# Mutating a nanobody against a lipocalin-like protein

The target was a lipocalin-like domain-containing protein from Hanstruepera.

Target sequence: MKVLLSLFFTFVVISAYSQNIAIEGTYEFKLATSNAVIEDILILNADGTFTFHEYDKHEGGVPPERNTFGKGKWKLENQIVTFLVSESDIVEKYTLDFNNSKARFIVKSPRDKSDKVVPTSLKFFKSDVFWIVKRNFIKK

Starting nanobody, numbered sequentially along the chain: QVQLQESGGGLVQPGGSLRLSCAASGDTSSIKEVGWYRQSPGKQRELVATIGTGVVGNHVYSVKGRFTISRENAKNAWYLQMNSLKPEDTGVYYCHARDFLLGSSWGQGTQVTVSS

Here is the predicted structure of the unmutated complex.
Amino acid sequence: MKVLLSLFFTFVVISAYSQNIAIEGTYEFKLATSNAVIEDILILNADGTFTFHEYDKHEGGVPPERNTFGKGKWKLENQIVTFLVSESDIVEKYTLDFNNSKARFIVKSPRDKSDKVVPTSLKFFKSDVFWIVKRNFIKK
Amino acid sequence: QVQLQESGGGLVQPGGSLRLSCAASGDTSSIKEVGWYRQSPGKQRELVATIGTGVVGNHVYSVKGRFTISRENAKNAWYLQMNSLKPEDTGVYYCHARDFLLGSSWGQGTQVTVSS
């Protein structure tokens, strides 16, 4: 009886710990060239909501600087994050519709004993916002 | 990069309509957003309408209800349908493409003149 309770408690703690540490937080993508800058911030909140902000600056652009925003909900299944955006999420400055966008959640496996550095990240592979595809957002 | 060519400008009476076309050549798969801008005499170039991938709701400015931007995917072409034209709509209309690799391209412009 006591040993069985100890094993059950350990299993529950491991499961909760693994999920909580792994995914919520702030993710960034940055690109800079001699004549342009992109800075993207993606925030996954513990309550299942997300926000997205892109700042871009282009030499010769009109306007030269832009800020674009999106929001909605996210779900994680099998290391894939699916973004869910409803009509009520498209409001005011929030004009990006990431609905059904998908990103792969990338982490170093706990079983990988090498010195290889694998940053925690989200890499988009499907979206109607096609310019987000292949962007790799590094967790801060 | 892409090259952009506008067409469809001209002289029209107040209340009339015009449809501007923007044809793109080159690699259009990199285009993040296309916009129509205009420059009226004595004024700076201003945004008229934009359409981007995945942007809904708030992508049309200043001429809401009279001008409609659209894309014809099969032809790599964008259109500005201008209805209920007014003399203050007179100007040179430019097509602009912004790509996701931080480049941009402008067309040469097409003149729209609204006068009786």
């Amino acid at each position: 009886m006591k040993v069985l309770l100890s094993l059950f408690f350990t299993f529950v703690v491991i499961s909760a710990y693994s999920q909580n540490i792994a995914i919520e937080g702030t993710y960034e993508f940055k690109l800079a060239t001699s004549n342009a800058v992109i800075e993207d911030i993606l925030i996954l909140n513990a309550d299942g909501t997300f926000t997205f902000h892109e700042y871009d600056k282009h030499e010769g652009g009109v306007p030269p600087e832009r800020n674009t925003f999106g929001k909605g909900k996210w779900k994680l299944e099998n290391q894939i994050v699916t973004f869910l955006v409803s009509e009520s999420d498209i409001v005011e400055k929030y004009t990006l519709d990431f609905n059904n966008s998908k990103a792969r959640f990338i982490v170093k496996s706990p079983r990988d004993k090498s010195d290889k550095v694998v940053p925690t990240s989200l890499k988009f592979f499907k979206s109607d916002v096609f310019w987000i595809v292949k962007r790799n957002f590094i967790k801060k | 990069q892409v090259q952009l060519q506008e067409s469809g400008g001209g002289l029209v009476q107040p209340g009339g309509s015009l449809r501007l076309s923007c044809a793109a050549s080159g690699d259009t798969s990199s285009i993040k957003e296309v916009g129509w801008y205009r420059q009226s005499p004595g004024k700076q170039r201003e945004l008229v309408a934009t359409i981007g991938t995945g942007v809904v709701g708030n992508h049309v400015y200043s001429v809401k209800g009279r001008f409609t931007i659209s894309r014809e995917n099969a032809k790599n072409a964008w259109y500005l349908q201008m209805n209920s034209l007014k003399p203050e709509d007179t100007g040179v209309y430019y097509c602009h493409a912004r790509d996701f690799l931080l480049g941009s391209s402008w067309g040469q412009g097409t003149q729209v003149t609204v006068s009786s």

Every structure and change in binding described here was predicted by computation, and none was measured.

## Round 1: K32Y

Predicted affinity fell with K32Y in CDR1, so the starting design remained the baseline. The mutation traded a positive charge for an aromatic ring, but neither version was placed reliably on the target, leaving no contacts to compare.

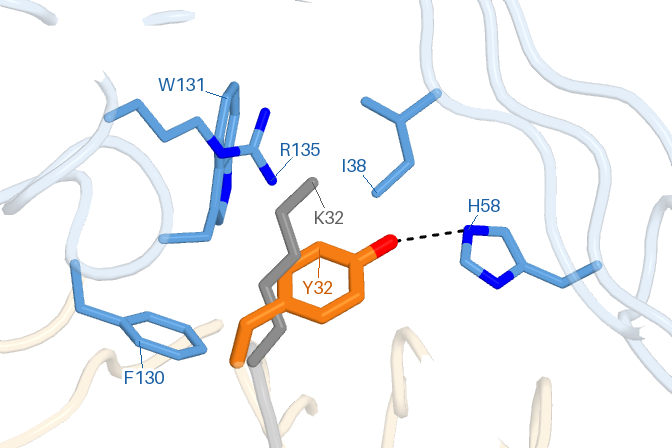
K32Y, with the old binder overlaid on the new pose: old side chain gray, new one orange, and target Ile38, His58, Phe130, Trp131 and Arg135 blue. Throughout, dashed lines are the polar contacts of just the one model drawn; the discussion ignores those that don't recur across predictions.

## Round 2: V56I

The CDR2 mutation V56I was predicted to bind worse and was dropped. With the binding arrangement still uncertain, the cost of the extra methylene group went unexplained.

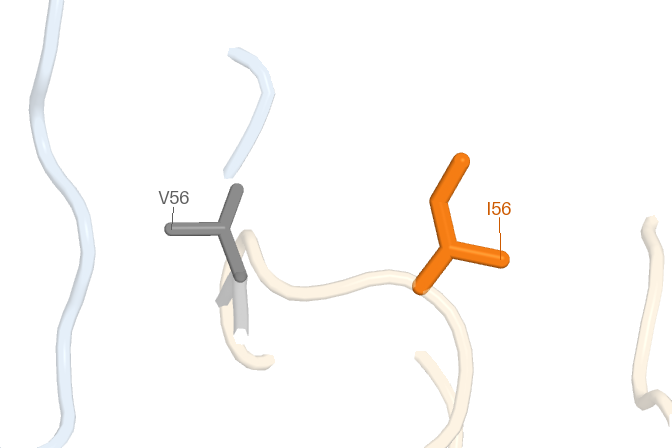
V56I, with the old binder overlaid on the new pose and no target residue close enough to draw.

## Round 3: D99G

D99G in CDR3 lowered predicted affinity and was discarded. Glycine removed a negative charge and may have loosened the loop, but no dependable pose showed whether either mattered.

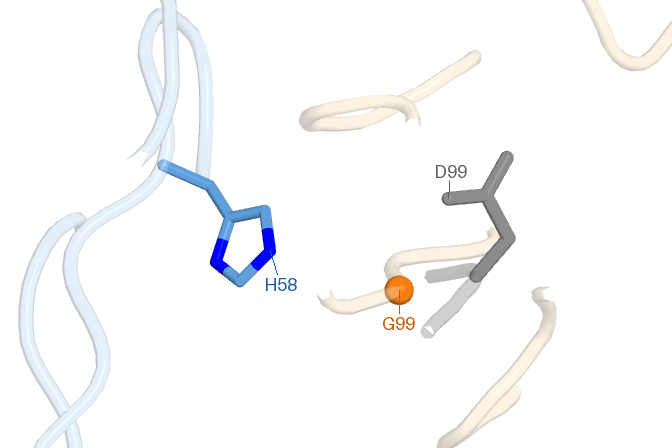
D99G with target His58.

## Round 4: E33Q

With E33Q in CDR1, predicted affinity fell, leaving the baseline unchanged. A neutral amide replaced the carboxylate, but the complex was too uncertain to identify a lost partner.

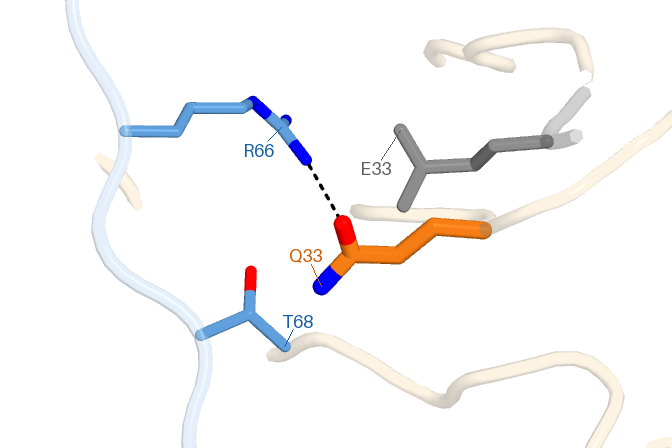
E33Q with target Arg66 and Thr68.

## Round 5: I31L/R98Y

Predicted affinity rose sharply with I31L/R98Y, which became the baseline. The nanobody now adopted a well-defined pose. In CDR3, Tyr98 hydrogen-bonded to target Asp56 and rested against Asp56, His58, Gly61 and Arg66. In CDR1, Leu31 only grazed target Phe130 and Trp131. A neutral ring plausibly suited the neighborhood of Arg66 better than another arginine, although neither mutation was tested alone.

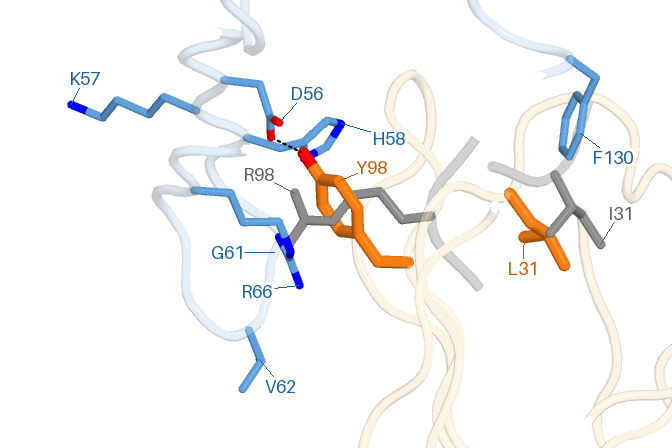
I31L/R98Y with target residues including Asp56, His58, Gly61, Arg66 and Phe130.

## Round 6: T53I

T53I in CDR2 was predicted to bind far better and was carried forward. Like threonine, Ile53 lay against target Phe130 and Trp131, but it added a backbone hydrogen bond to Trp131. Its nonpolar side chain probably matched these aromatic rings better. Elsewhere, binder Val56, Phe100 and Leu101 gained contact with target Ile90, Arg135 and Leu31, respectively.

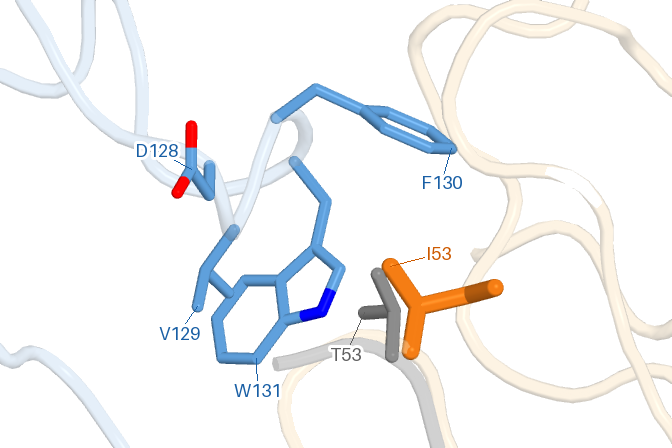
T53I with target Asp128, Val129, Phe130 and Trp131.

## Round 7: E33W

E33W caused a steep fall in predicted affinity and was rejected. Binder Glu33 had formed a salt bridge with target Arg66, whereas tryptophan merely leaned against it, suggesting that bulk could not replace charge. Binder Phe100, Leu101 and Ser104 also lost interactions.

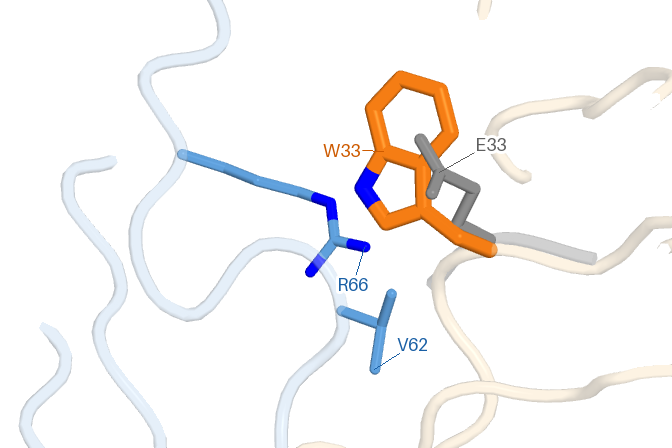
E33W with target Val62 and Arg66.

## Round 8: V34I

Predicted affinity was essentially unchanged by V34I in CDR1, and the baseline kept valine. Neither side chain touched the target consistently, which fitted the neutral result.

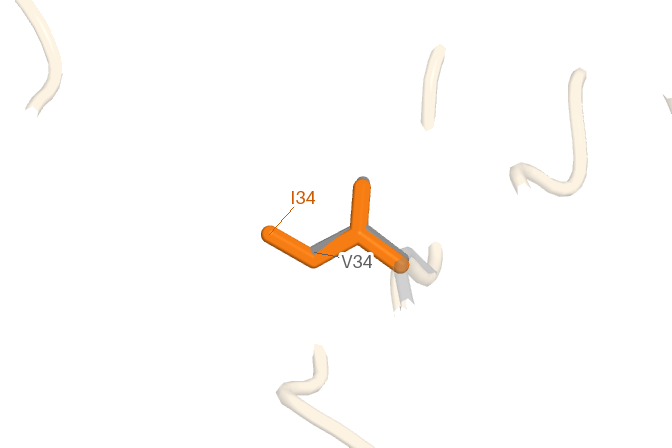
V34I, with no target residue close enough to draw.

## Round 9: I53R

The I53R variant was predicted to bind far worse, so isoleucine stayed. Arg53 left target Phe130 and Trp131 for Thr68 and Thr95, bringing its positive charge close to target Arg66. Binder Lys32, Gly54 and Val56 lost interactions. Repulsion and lost hydrophobic contact probably outweighed the new hydrogen bonds from binder Gly52 and Val55.

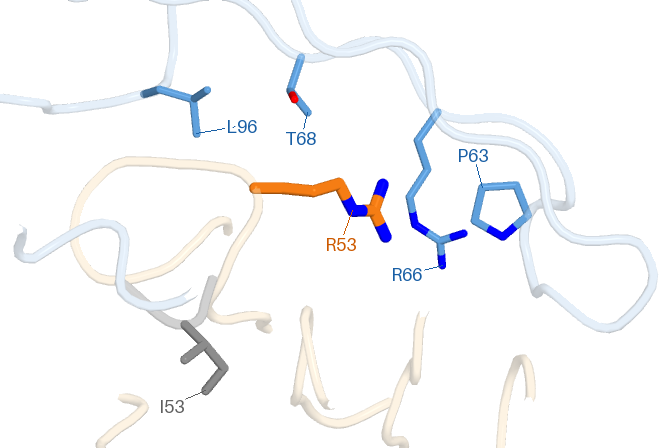
I53R, with the old binder overlaid on the new pose, and target Pro63, Arg66, Thr68 and Leu96.

## Round 10: G54Y

Predicted affinity fell greatly with G54Y in CDR2, which was not kept. Gly54 had shared a backbone hydrogen bond with target Asp97. Tyrosine reached target Leu96 and Val129, but that bond disappeared, as did binder Ile53's hold on target Trp131. Accommodating a side chain here probably displaced the loop.

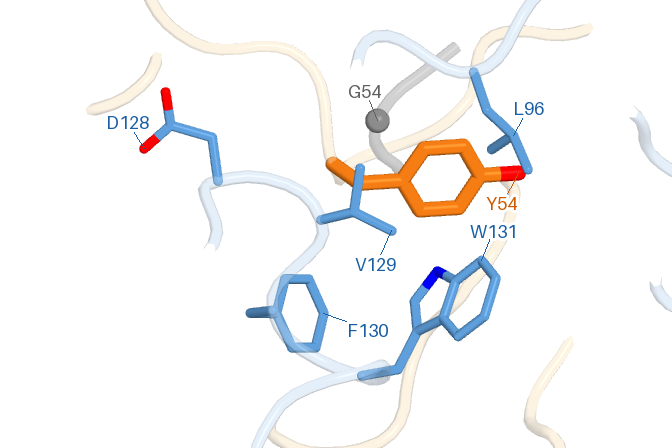
G54Y with target Leu96, Asp128, Val129, Phe130 and Trp131.

## Round 11: S104G

S104G in CDR3 lowered predicted affinity and was set aside. The backbone hydrogen bond to target Gly60 survived. However, serine had also nestled against target Gly61 and Val62 and hydrogen-bonded to the Val62 backbone, and losing those interactions likely explained the decline.

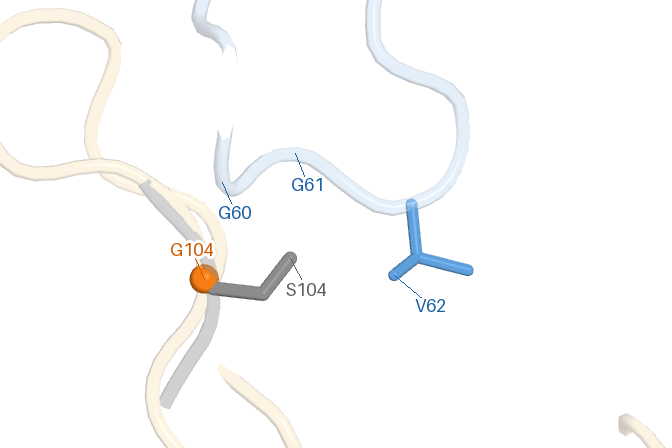
S104G with target Gly60, Gly61 and Val62.

## Round 12: K32V/L102R

K32V/L102R was predicted to bind worse, and the baseline stood. Lys32 had formed salt bridges with target Glu54 and Asp56 and a hydrogen bond to Thr68; valine offered only packing against target Arg66 and Trp131. CDR3 position 102 scarcely reached target His58 either way, while binder Leu101 and Ser104 lost some contact. Removing lysine seemed the likelier cause, though the pairing left that unproven.

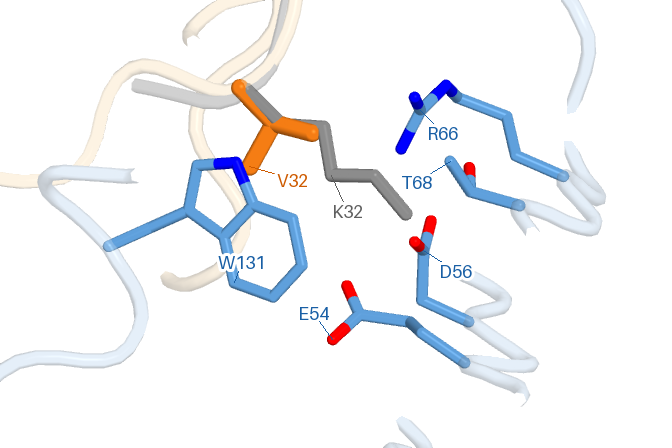
K32V with target Glu54, Asp56, Arg66, Thr68 and Trp131.

## Round 13: S29R/G103E

With S29R/G103E, predicted affinity fell, and neither mutation was retained. In CDR1, Arg29 pressed against target Phe130, which serine had only brushed. In CDR3, Glu103 lost glycine's backbone hydrogen bond to target His58 and found no stable partner. The pose shifted, bringing binder Leu102 onto target Ala36, Ile38 and Asp56, but apparently not compensating for losses at binder Lys32, Tyr37 and Ile53.

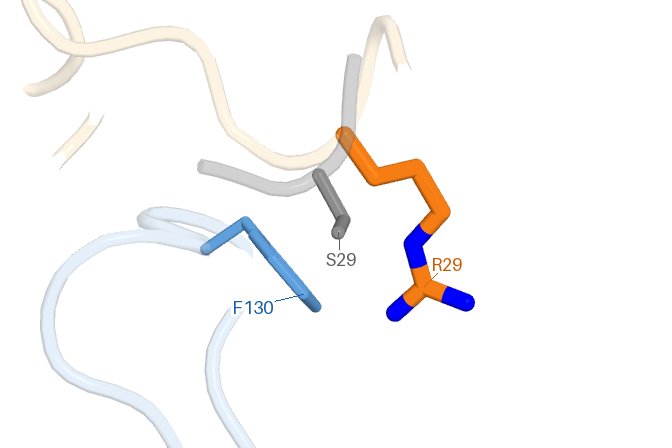
S29R, with the old binder overlaid on the new pose, and target Phe130.

## Round 14: F100P

F100P in CDR3 raised predicted affinity and joined the baseline. Phenylalanine had touched target Ile38, Trp131 and Arg135. Proline sat against Ile38 and Asp56, and neighboring binder Leu101 now reached Ile38 too. Because proline restricts the backbone, it may have held the loop in a better-fitting shape.

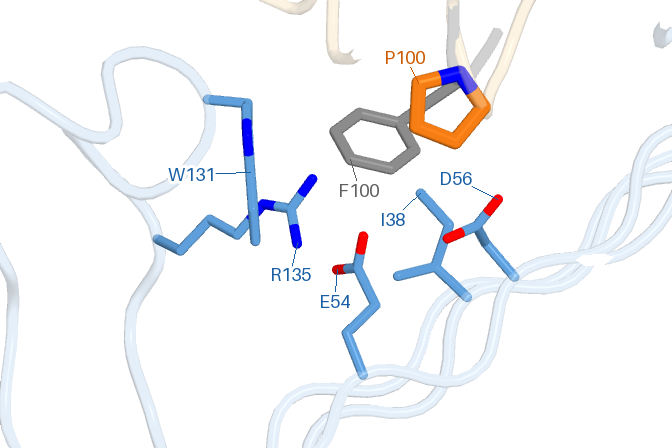
F100P with target Ile38, Glu54, Asp56, Trp131 and Arg135.

## Round 15: G54L

G54L was predicted to bind far worse and was discarded. Leucine hardly engaged target Thr95 and Asp128, and the backbone hydrogen bond to target Asp97 vanished. So did those from binder Ile53 to target Trp131 and binder Val56 to target Thr95. As with tyrosine, the loop seemed unable to fit a bulky residue here.

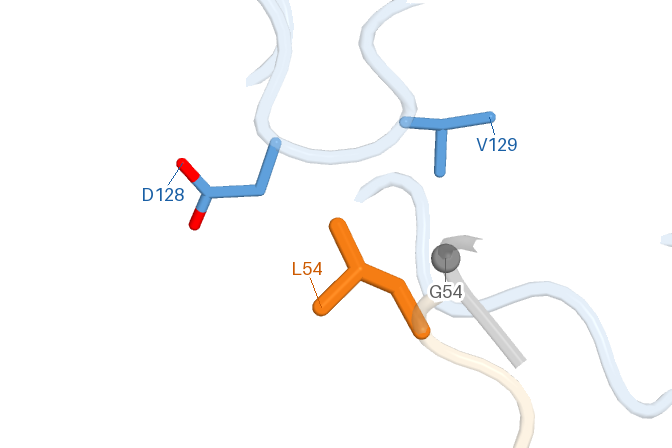
G54L with target Asp128 and Val129.

## Round 16: E33Y/Y98R

Predicted affinity dropped steeply with E33Y/Y98R, so the baseline held. Tyr33 touched target Arg66 and hydrogen-bonded to Thr68, but forfeited glutamate's salt bridge. Arg98 paired with target Asp56 and hydrogen-bonded to the Pro63 backbone, yet lost tyrosine's packing and placed a positive charge beside Arg66. Binder Lys32 and Ser104 also lost interactions. Together, the mutations probably made the charge balance around target Arg66 unfavorable.

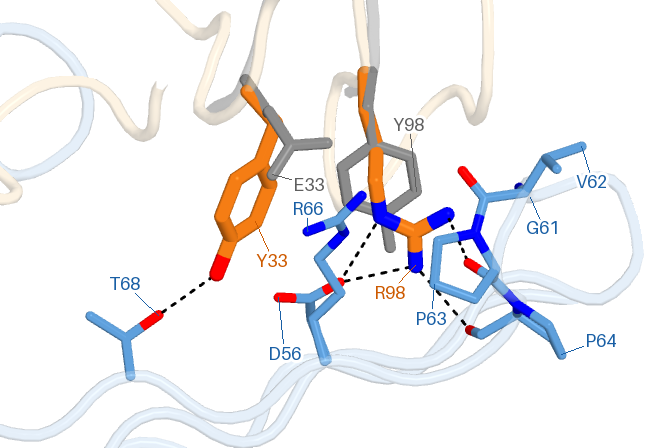
E33Y/Y98R with target residues including Asp56, Pro63, Arg66 and Thr68.

## Round 17: S29I/P100L

The S29I/P100L variant was predicted to bind worse and was not adopted. Ile29, like serine, only skimmed target Phe130 and Trp131. Leu100 kept proline's partners and added Trp131, but binder Leu101 lost target Leu31 and Ile38, and binder Ser104 no longer rested on target Val62. This fitted a loop-shaping role for proline, although S29I may have contributed.

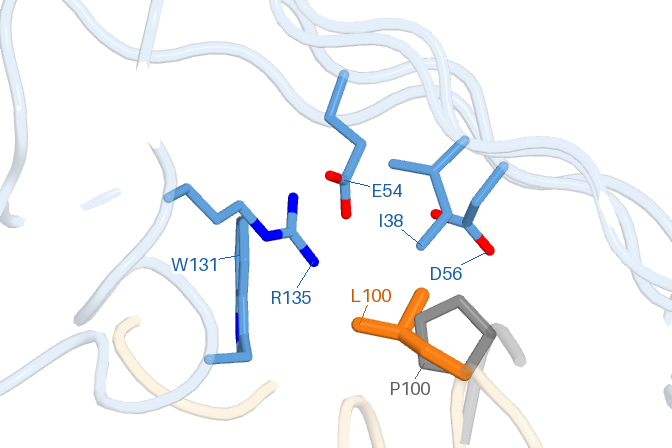
P100L with target Ile38, Glu54, Asp56, Trp131 and Arg135.

## The resulting design

The best design, I31L/T53I/R98Y/F100P, had a confidently modelled interface and was predicted to bind far better than the start.

Final sequence: QVQLQESGGGLVQPGGSLRLSCAASGDTSSLKEVGWYRQSPGKQRELVATIGIGVVGNHVYSVKGRFTISRENAKNAWYLQMNSLKPEDTGVYYCHAYDPLLGSSWGQGTQVTVSS

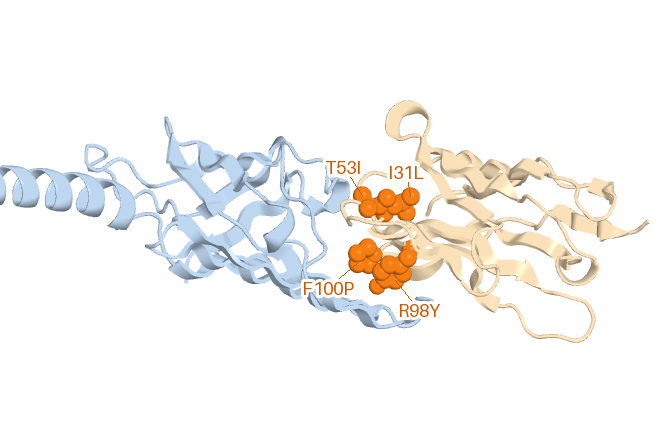
The final complex, with the target pale blue, the binder pale orange and side chains that differ from the start as orange spheres.

## What this target wants from a binder

The predictions favored complementary charges in CDR1: positive Lys32 for target Glu54 and Asp56, and negative Glu33 for target Arg66. In CDR2, they favored hydrophobic Ile53 against the target's helical Phe130 and Trp131, with Gly54 and Val56 bonding backbone to backbone with target Asp97 and Thr95.

In CDR3, the preferred arrangement had neutral, aromatic Tyr98 hydrogen-bonding to target Asp56, with compact Pro100 and nonpolar Leu101 covering target Ile38. Gly103 bonded to target His58, and small, polar Ser104 met the target loop at Val62, supported by framework Tyr37 and Trp106.

The predictions disfavored removing the charges at binder positions 32 and 33, putting arginine at 53 or bulk at 54, and stripping the side chain from 104. Arginine at 98 also looked unsuitable, though it was only compared alongside other mutations. New contacts generally did not raise predicted affinity when they came at the expense of existing salt bridges or backbone hydrogen bonds.